The target is a BIG2 domain-containing protein from the Bacteroidota/Chlorobiota group.

Target sequence, possibly a single domain: MKIEMLLLTVISLFALSCSTEPEPRAHIAVFPTTMTLKVGTSRPASAIVRDYKGIAPTIVWFSRGGAVALFPVSGTLVTVTGRQVGVDAARATVSSYTVDDGFLTVTVTR

Starting nanobody, numbered sequentially along the chain: DVQLQASGGGSVQAGGSLRLSCVASQNISRFFFMGWYRQVPGSQRERVALIRGGSTSYAGSVEGRFTISRDNAKNSIYLQMNNLKPEDSAVYYCRAPTWDDYWGQGTQVTVSS

A model of the two together, with the target as the first chain:
């Protein structure tokens, strides 16, 4: 966030020639962004890298806690399984540091 | 929490070699992937090399010159950097992401012509 403000400040020295709007940052869009599951049930989720120049790196998924299980742990599609009652999350990330992560909040109920 | 300690940086003339090490405080077999990244001041960090299981991948600018490896017994990954160029000068960071991103403190590599 602050880095992009600094880039805009530097770009302003050359703004007359270059920029009508900032370039969008590469990011991971997750669908859905929220989900509710009963323990022992599963629902799919997906993610895609947007605004990445070139071939997008492979998406990898991590859960925040132990209330959900994720499988497979890499690729654009993941199956989310409720394991324990609680609130958990899944993080979609890539090996490239220049891509903003995507997140899915999961509520697991009885 | 995971702590990562990166080392092995230094100054070297172009064409030389360095070997970076990154030691983790936990068993590295638990990480889906680990990698090396580098940053020149004023730029974003860029991926240099990645290791996942037995598979490796590299940024195009270093392919054929750099080799990432893993030693589970020492909880370490390494970056062997050969035929170094001035463009390789940067702070090098190791990374081990889970739900959180764990990064080493960085080790400076300086390559003079």
């Amino acid at each position: 966030m602050k880095i992009e403000m600094l880039l805009l400040t530097v770009i302003s020295l050359f703004a007359l020639s270059c920029s009508t709007e900032p370039e969008p940052r590469a990011h991971i869009a997750v669908f859905p962004t929220t989900m509710t599951l009963k323990v022992g049930t599963s629902r799919p989720a997906s993610a895609i890298v947007r605004d990445y120049k070139g071939i997008a790196p492979t998406i990898v998924w991590f859960s925040r806690g132990g209330a959900v299980a994720l499988f497979p742990v890499s690729g654009t599609l993941v199956t989310v399984t409720g394991r324990q009652v609680g609130v958990d999350a899944a993080r979609a990330t890539v090996s490239s540091y220049t891509v903003d992560d995507g997140f899915l909040t999961v509520t697991v109920t009885r | 929490d995971v702590q990562l300690q990166a080392s092995g940086g230094g100054s070297v003339q172009a064409g030389g070699s360095l070997r970076l090490s990154c030691v983790a405080s936990q068993n590295i077999s638990r990480f889906f992937f680990m990698g090396w990244y580098r940053q020149v001041p004023g730029s974003q960090r860029e991926r240099v090399a990645l290791i996942r299981g037995g598979s490796t991948s590299y940024a195009g600018s270093v392919e054929g010159r750099f080799t990432i490896s893993r030693d589970n017994a020492k909880n370490s990954i390494y970056l062997q950097m050969n035929n170094l160029k001035p463009e390789d000068s940067a702070v090098y960071y190791c990374r081990a992401p889970t739900w959180d991103d764990y990064w080493g403190q960085g080790t400076q590599v300086t390559v003079s012509s």

All complexes described here are computational models, and every binding outcome is predicted from them rather than measured.

The first variant is F33Y/W99Y. In the starting binder, F33 of CDR1 rests against target V60 and S95, while W99 of CDR3 lies across target S63, R64, A89, A90, R91 and F103 and makes a backbone hydrogen bond to R91. Predicted binding is weaker, and the starting design remains the running best. The complex cannot be modeled reliably. Tyrosine may cover less of the broad patch under W99, but the effects of the substitutions cannot be separated.

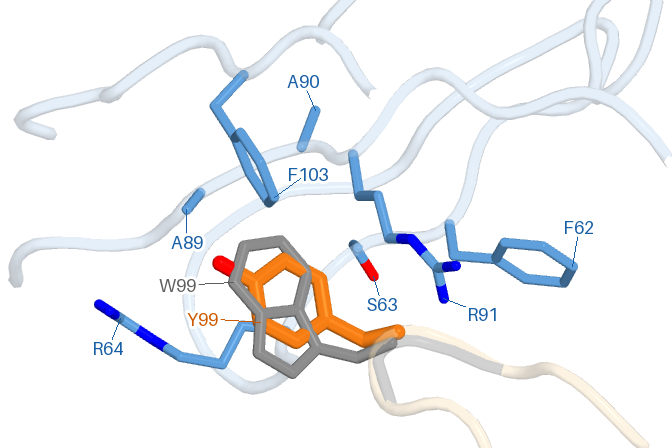
W99Y with target F62, S63, R64, A89, A90, R91 and F103, showing the old side chain in gray, the new one in orange and target residues in blue. Throughout, dashed lines are the polar contacts of just the one model drawn; the text goes by what most predictions agree on, which may be fewer bonds.

R95L/D101L removes two charges from CDR3. Binder R95 hydrogen-bonds to the backbone of target S95 and sits near the like-charged target R91, with which binder D101 forms a salt bridge. The pair is computed to be unfavorable, and no dependable pose emerges. Leucine side chains can make neither polar interaction, which may outweigh any relief of repulsion between the arginines.

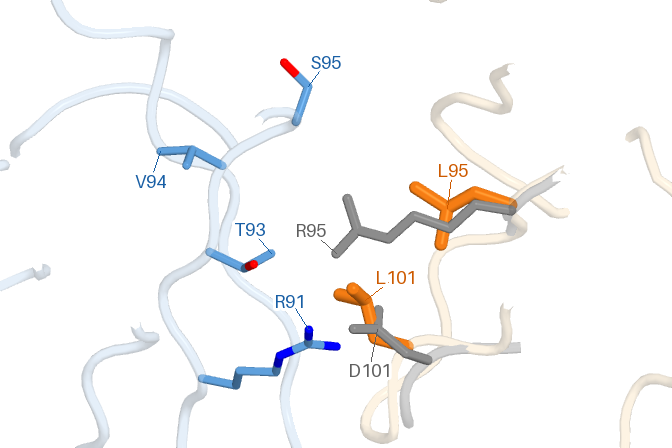
R95L/D101L laid onto the earlier pose, with target R91 and T93 to S95.

L50H/D101Y changes a CDR2 leucine that touches target S95, along with the aspartate paired with target R91. This variant is less likely to bind, by the model, and its placement is uncertain. Loss of the salt bridge is a plausible cause, as is a polar ring in place of the leucine.

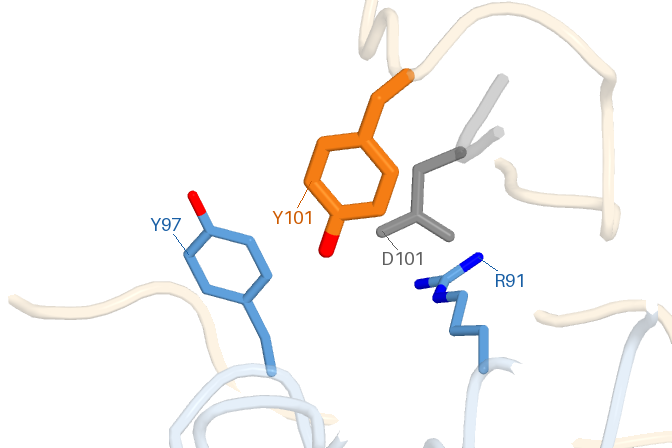
D101Y overlaid on the earlier pose, with target R91 and Y97.

P97H/W99Y alters the broadly packed tryptophan and a CDR3 proline that only grazes target F62 and R91. Predicted binding weakens, with no well-defined complex. Both variants containing W99Y fall short, consistent with a need for the larger indole ring, although removing proline could also change the loop's shape.

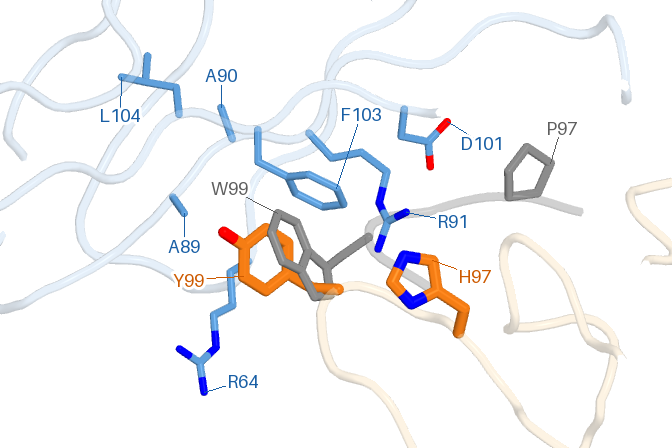
P97H/W99Y with target R64, A89 to R91, D101, F103 and L104.

P97L/W99Q revisits the same binder positions, the proline beside target F62 and the tryptophan over the patch around target A89 to R91. The result is computed to be unfavorable, and the model settles on no clear arrangement. Flexible, polar glutamine is probably a poor replacement for a flat aromatic surface, but leucine may share the blame.

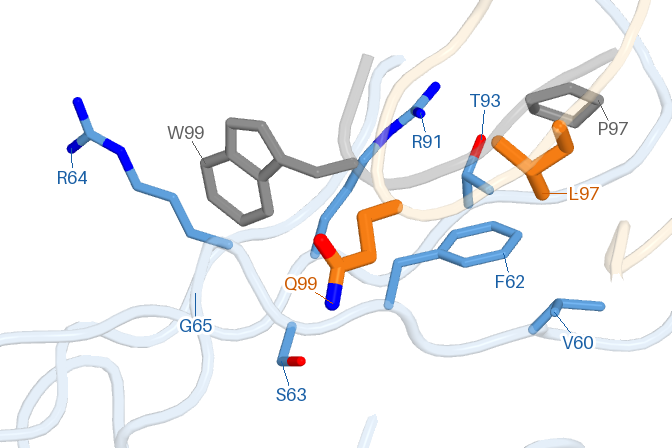
P97L/W99Q placed on the earlier pose, with target V60, F62 to G65, R91 and T93.

F33S/R95L replaces the binder phenylalanine lying against target V60 and S95 and the arginine that bonds to the backbone of that serine. By the model, binding is less likely. No trustworthy pose is available, but the simultaneous loss of nonpolar bulk and a hydrogen-bond donor could leave target S95 poorly held.

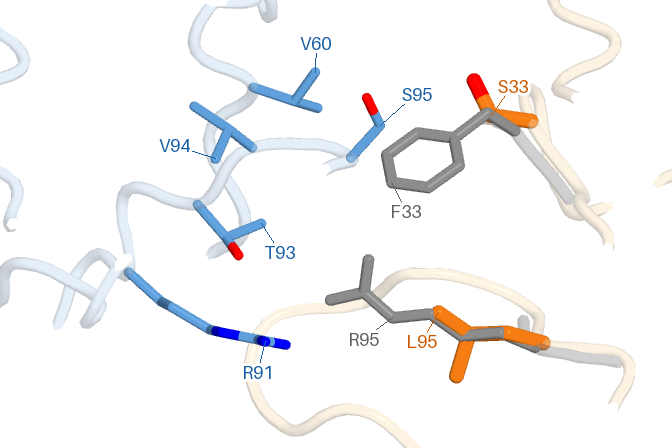
F33S/R95L superimposed on the earlier pose, with target V60, R91 and T93 to S95.

F33D/R95F puts a charge and a ring at those same positions, whose original side chains both meet target S95. Predicted binding is again weaker and the pose unresolved. Aspartate may be costly to bury beside target V60, and phenylalanine cannot donate the arginine's hydrogen bond. None of the variants so far is carried forward.

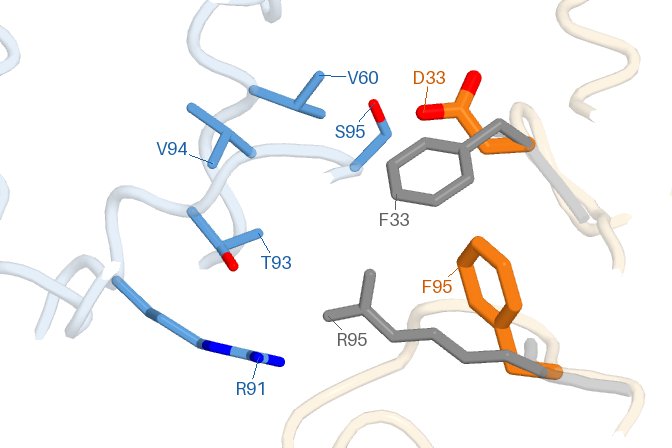
F33D/R95F laid onto the earlier pose, with target V60, R91 and T93 to S95.

F32Y adds a hydroxyl to a CDR1 ring that sits against target V60, V73 and S74. Predicted binding is stronger, and this variant becomes the running best. The tyrosine keeps both valine contacts and hydrogen-bonds to target S74. It probably suits a site where nonpolar surface for the ring adjoins a polar partner for its tip.

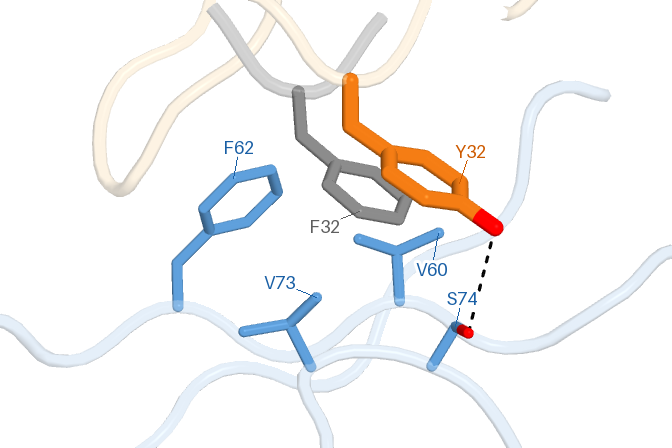
F32Y with target V60, F62, V73 and S74.

P97V, made on the Y32 design, replaces the CDR3 proline that lightly brushes target F62 and R91. It is computed to be strongly unfavorable and is dropped. No reliable complex forms in the model. Such marginal contacts do not explain so large an effect, which may instead reflect the loss of proline's restraint on the backbone.

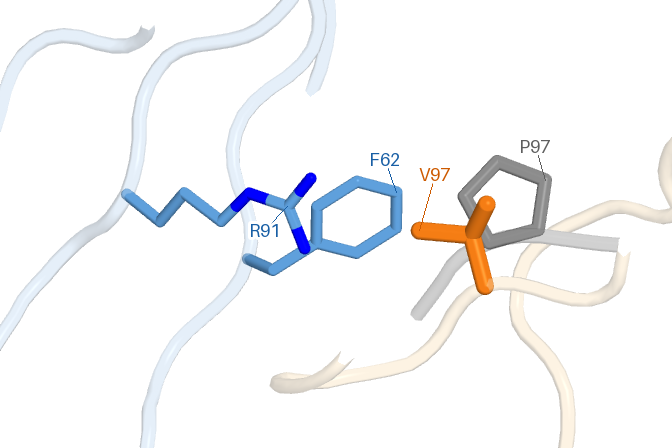
P97V with target F62 and R91.

F33L exchanges the binder ring next to target V60 and S95 for a smaller aliphatic side chain. The variant is much less likely to bind, by the model, and the running best is unchanged. Its pose is uncertain. With these particular neighbors, leucine may fill the space less well than phenylalanine.

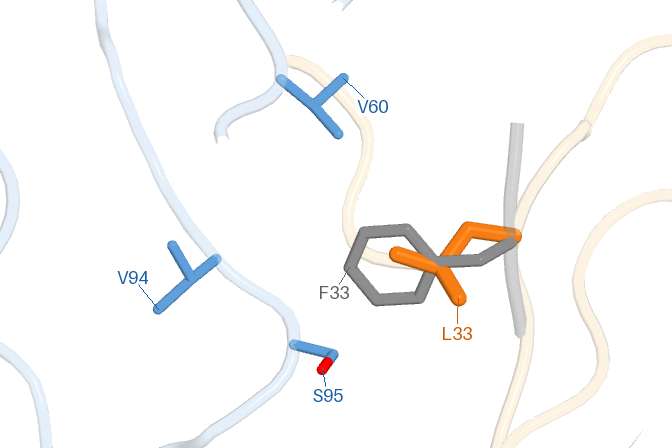
F33L overlaid on the earlier pose, with target V60, V94 and S95.

P97V/D100W combines two CDR3 substitutions at the fringe of the interface, where the proline skims target F62 and R91 and the aspartate scarcely reaches R91. Predicted binding is stronger, and both join Y32 in the running best. Binder V97 now packs against target F62, while W100 remains only in slight contact with R91. Elsewhere, binder F33 gains contact with target V94, framework R45 gains a backbone hydrogen bond to target Y97, and framework R47 loses contact with target S95. Since P97V alone is unfavorable, D100W makes the difference in this background, perhaps by reshaping the loop, as its own contact explains little.

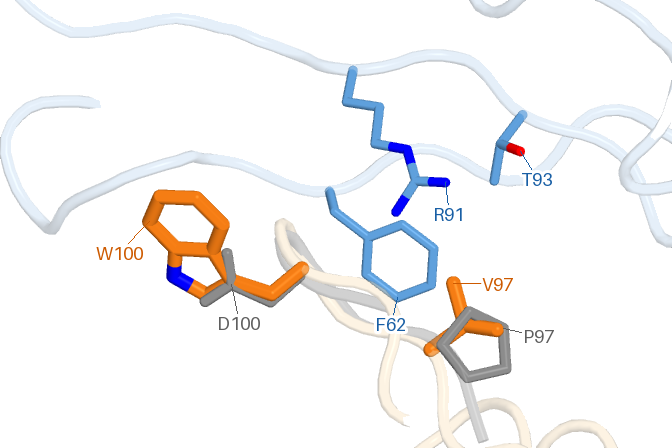
P97V/D100W with target F62, R91 and T93.

T98S removes a methyl group from a CDR3 residue that makes a backbone hydrogen bond to target R91. Predicted binding is far weaker, so threonine stays. The model finds no convincing pose. Serine could make the same backbone bond, which suggests that threonine's branched side chain helps hold the loop in a suitable conformation.

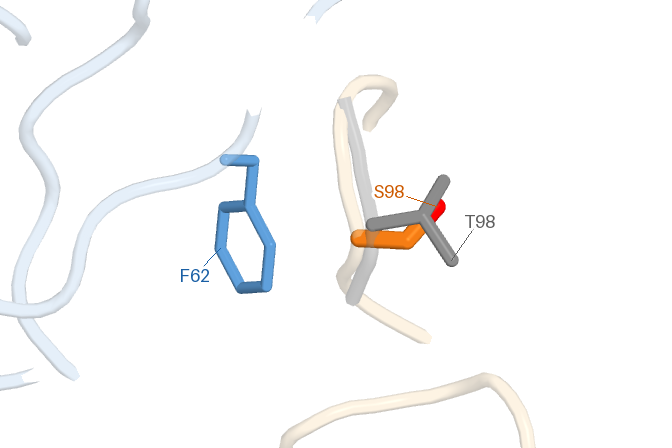
T98S with target F62.

Y32F takes the hydroxyl back off the CDR1 ring, which in the running best rests on target V60 and V73. The reversion is computed to be highly unfavorable, leaving the complex ill-defined, and Y32 is kept. Tyrosine is thus preferred in two backgrounds. Its hydrogen bond to target S74 is not evident in the running best, however, so that bond may not be the whole explanation.

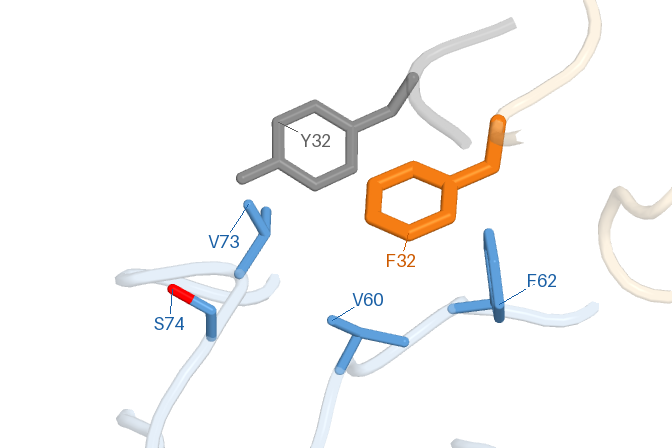
Y32F with target V60, F62, V73 and S74.

R52A shortens a CDR2 arginine that makes glancing contact with target T58 and V60. By the model, the variant is less likely to bind, and it is set aside. Alanine has no consistent contact with the target, suggesting that the arginine's reach is useful even at the edge of the site.

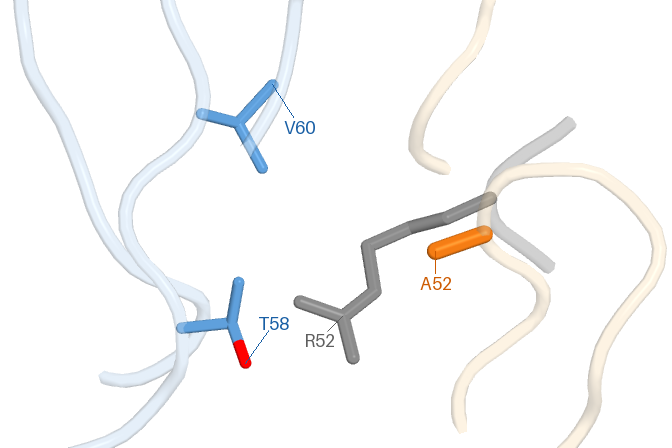
R52A with target T58 and V60.

V97E/W100D makes CDR3 more acidic, replacing the valine against target F62 and the tryptophan just within reach of target R91. Predicted binding is much weaker, with no credible pose, and neither substitution is kept. Glutamate is probably ill-suited to the phenylalanine surface. Restoring D100 also removes the tryptophan that valine appears to depend on, so either change could be responsible.

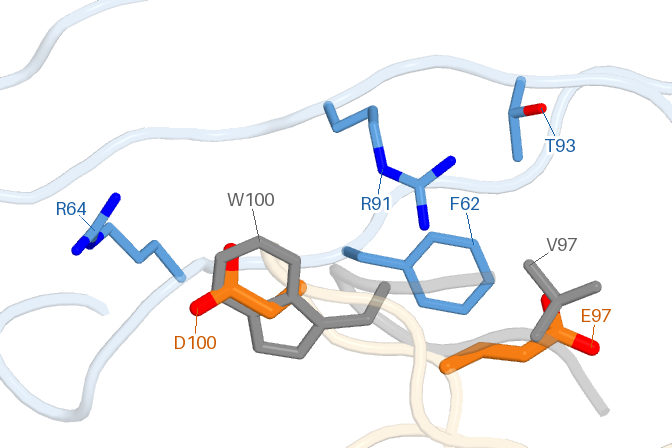
V97E/W100D with target F62, R64, R91 and T93.

Y32L/F33Y changes adjacent CDR1 rings. In the running best, Y32 contacts target V60 and V73, and F33 contacts target F62, V94 and S95. The combination is computed to be unfavorable and is not retained. Binder L32 touches only V73, while Y33 picks up V60, keeps F62 and S95, and loses V94. Binder L50 also loses contact with target S95. Reduced coverage at position 32 may contribute, though the rearrangement around position 33 could matter as well.

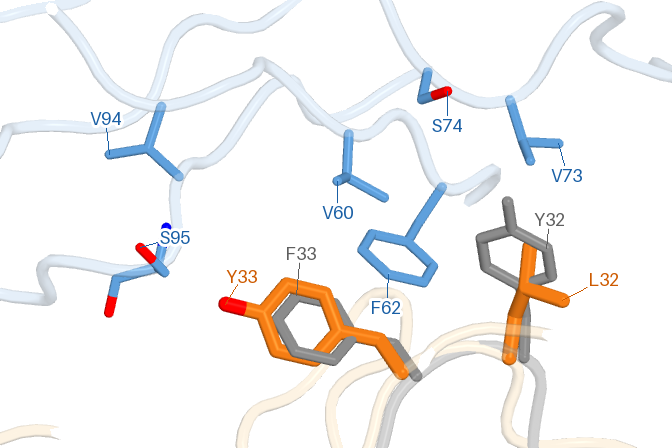
Y32L/F33Y with target V60, F62, V73, S74, V94 and S95.

F33L/L50I changes the CDR1 ring lying on target F62, V94 and S95 and the CDR2 leucine that also meets S95. Predicted binding is far stronger, making this the running best. Binder L33 and I50 both pack against target S95. Framework R47 regains contact with that serine and hydrogen-bonds to it, and binder R52 settles against target V60. The aliphatic pair may allow a closer fit around S95. F33L alone is strongly unfavorable in an earlier background, but CDR3 has changed since then and L50I is untested alone, so neither substitution can take sole credit.

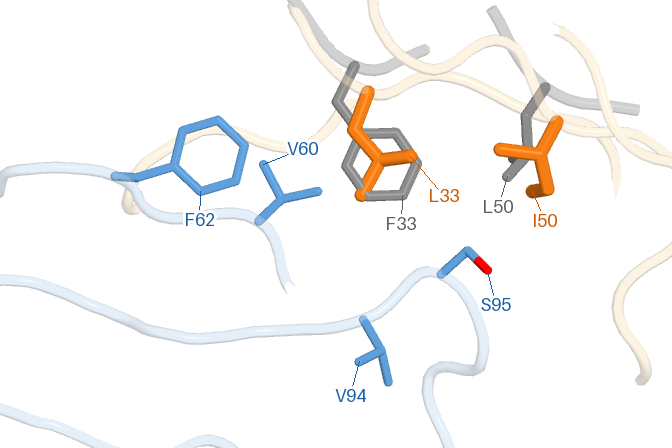
F33L/L50I with target V60, F62, V94 and S95.

W99I/D101K replaces the binder tryptophan spanning target S63, R64, A89 to R91 and F103, and reverses the charge of the aspartate paired with R91. The variant is far less likely to bind, by the model, and is discarded. No dependable pose results. Isoleucine offers much less surface than tryptophan, and lysine would be expected to repel the target arginine.

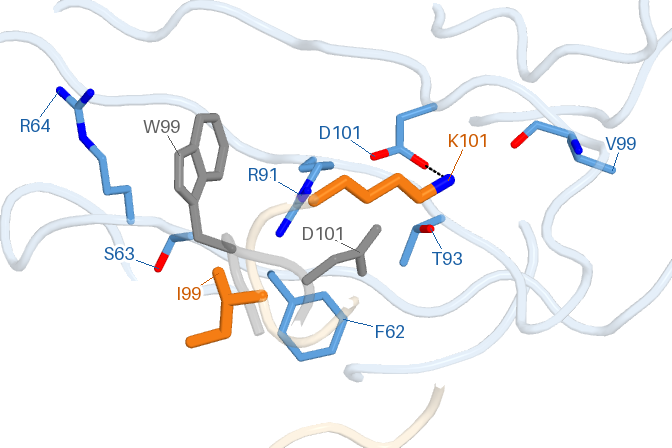
W99I/D101K with target F62 to R64, R91, T93, V99 and D101.

The best design overall carries F32Y/F33L/L50I/P97V/D100W. Its interface is modeled with confidence, and its predicted binding is far stronger than that of the starting nanobody.

Final sequence: DVQLQASGGGSVQAGGSLRLSCVASQNISRFYLMGWYRQVPGSQRERVAIIRGGSTSYAGSVEGRFTISRDNAKNSIYLQMNNLKPEDSAVYYCRAVTWWDYWGQGTQVTVSS

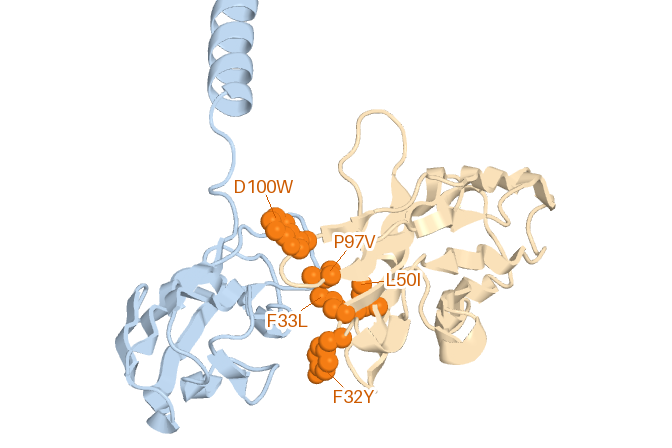
The final complex, with the target in pale blue, the binder in pale orange and side chains that differ from the start as orange spheres.

The predictions favor a binder whose CDR3 lies along the target surface around R91, with tryptophan at 99 for broad coverage, threonine at 98 and aspartate at 101 for the salt bridge. Every variant replacing W99, D101 or R95 is computed to be unfavorable, although each also carries another substitution. Binder V97 suits target F62, but is favored only in the company of W100. Near target V60, V73 and S74, the preferred binder residue is tyrosine at 32, with the long R52 reaching target T58 and V60.

Around target S95, the models favor aliphatic L33 and I50 together, with hydrogen bonds from binder Y37, R47 and R95. Framework Y37, R45 and W103 pack against target Y97, though none is varied here. The predictions argue against trimming binder positions 52, 98 or 99, removing the hydroxyl at 32, placing charges against the nonpolar target V60 and F62, or facing target R91 with another positive charge. They also caution against judging positions 33 and 97 in isolation, since the same substitution can appear in both a much weaker and a stronger predicted binder.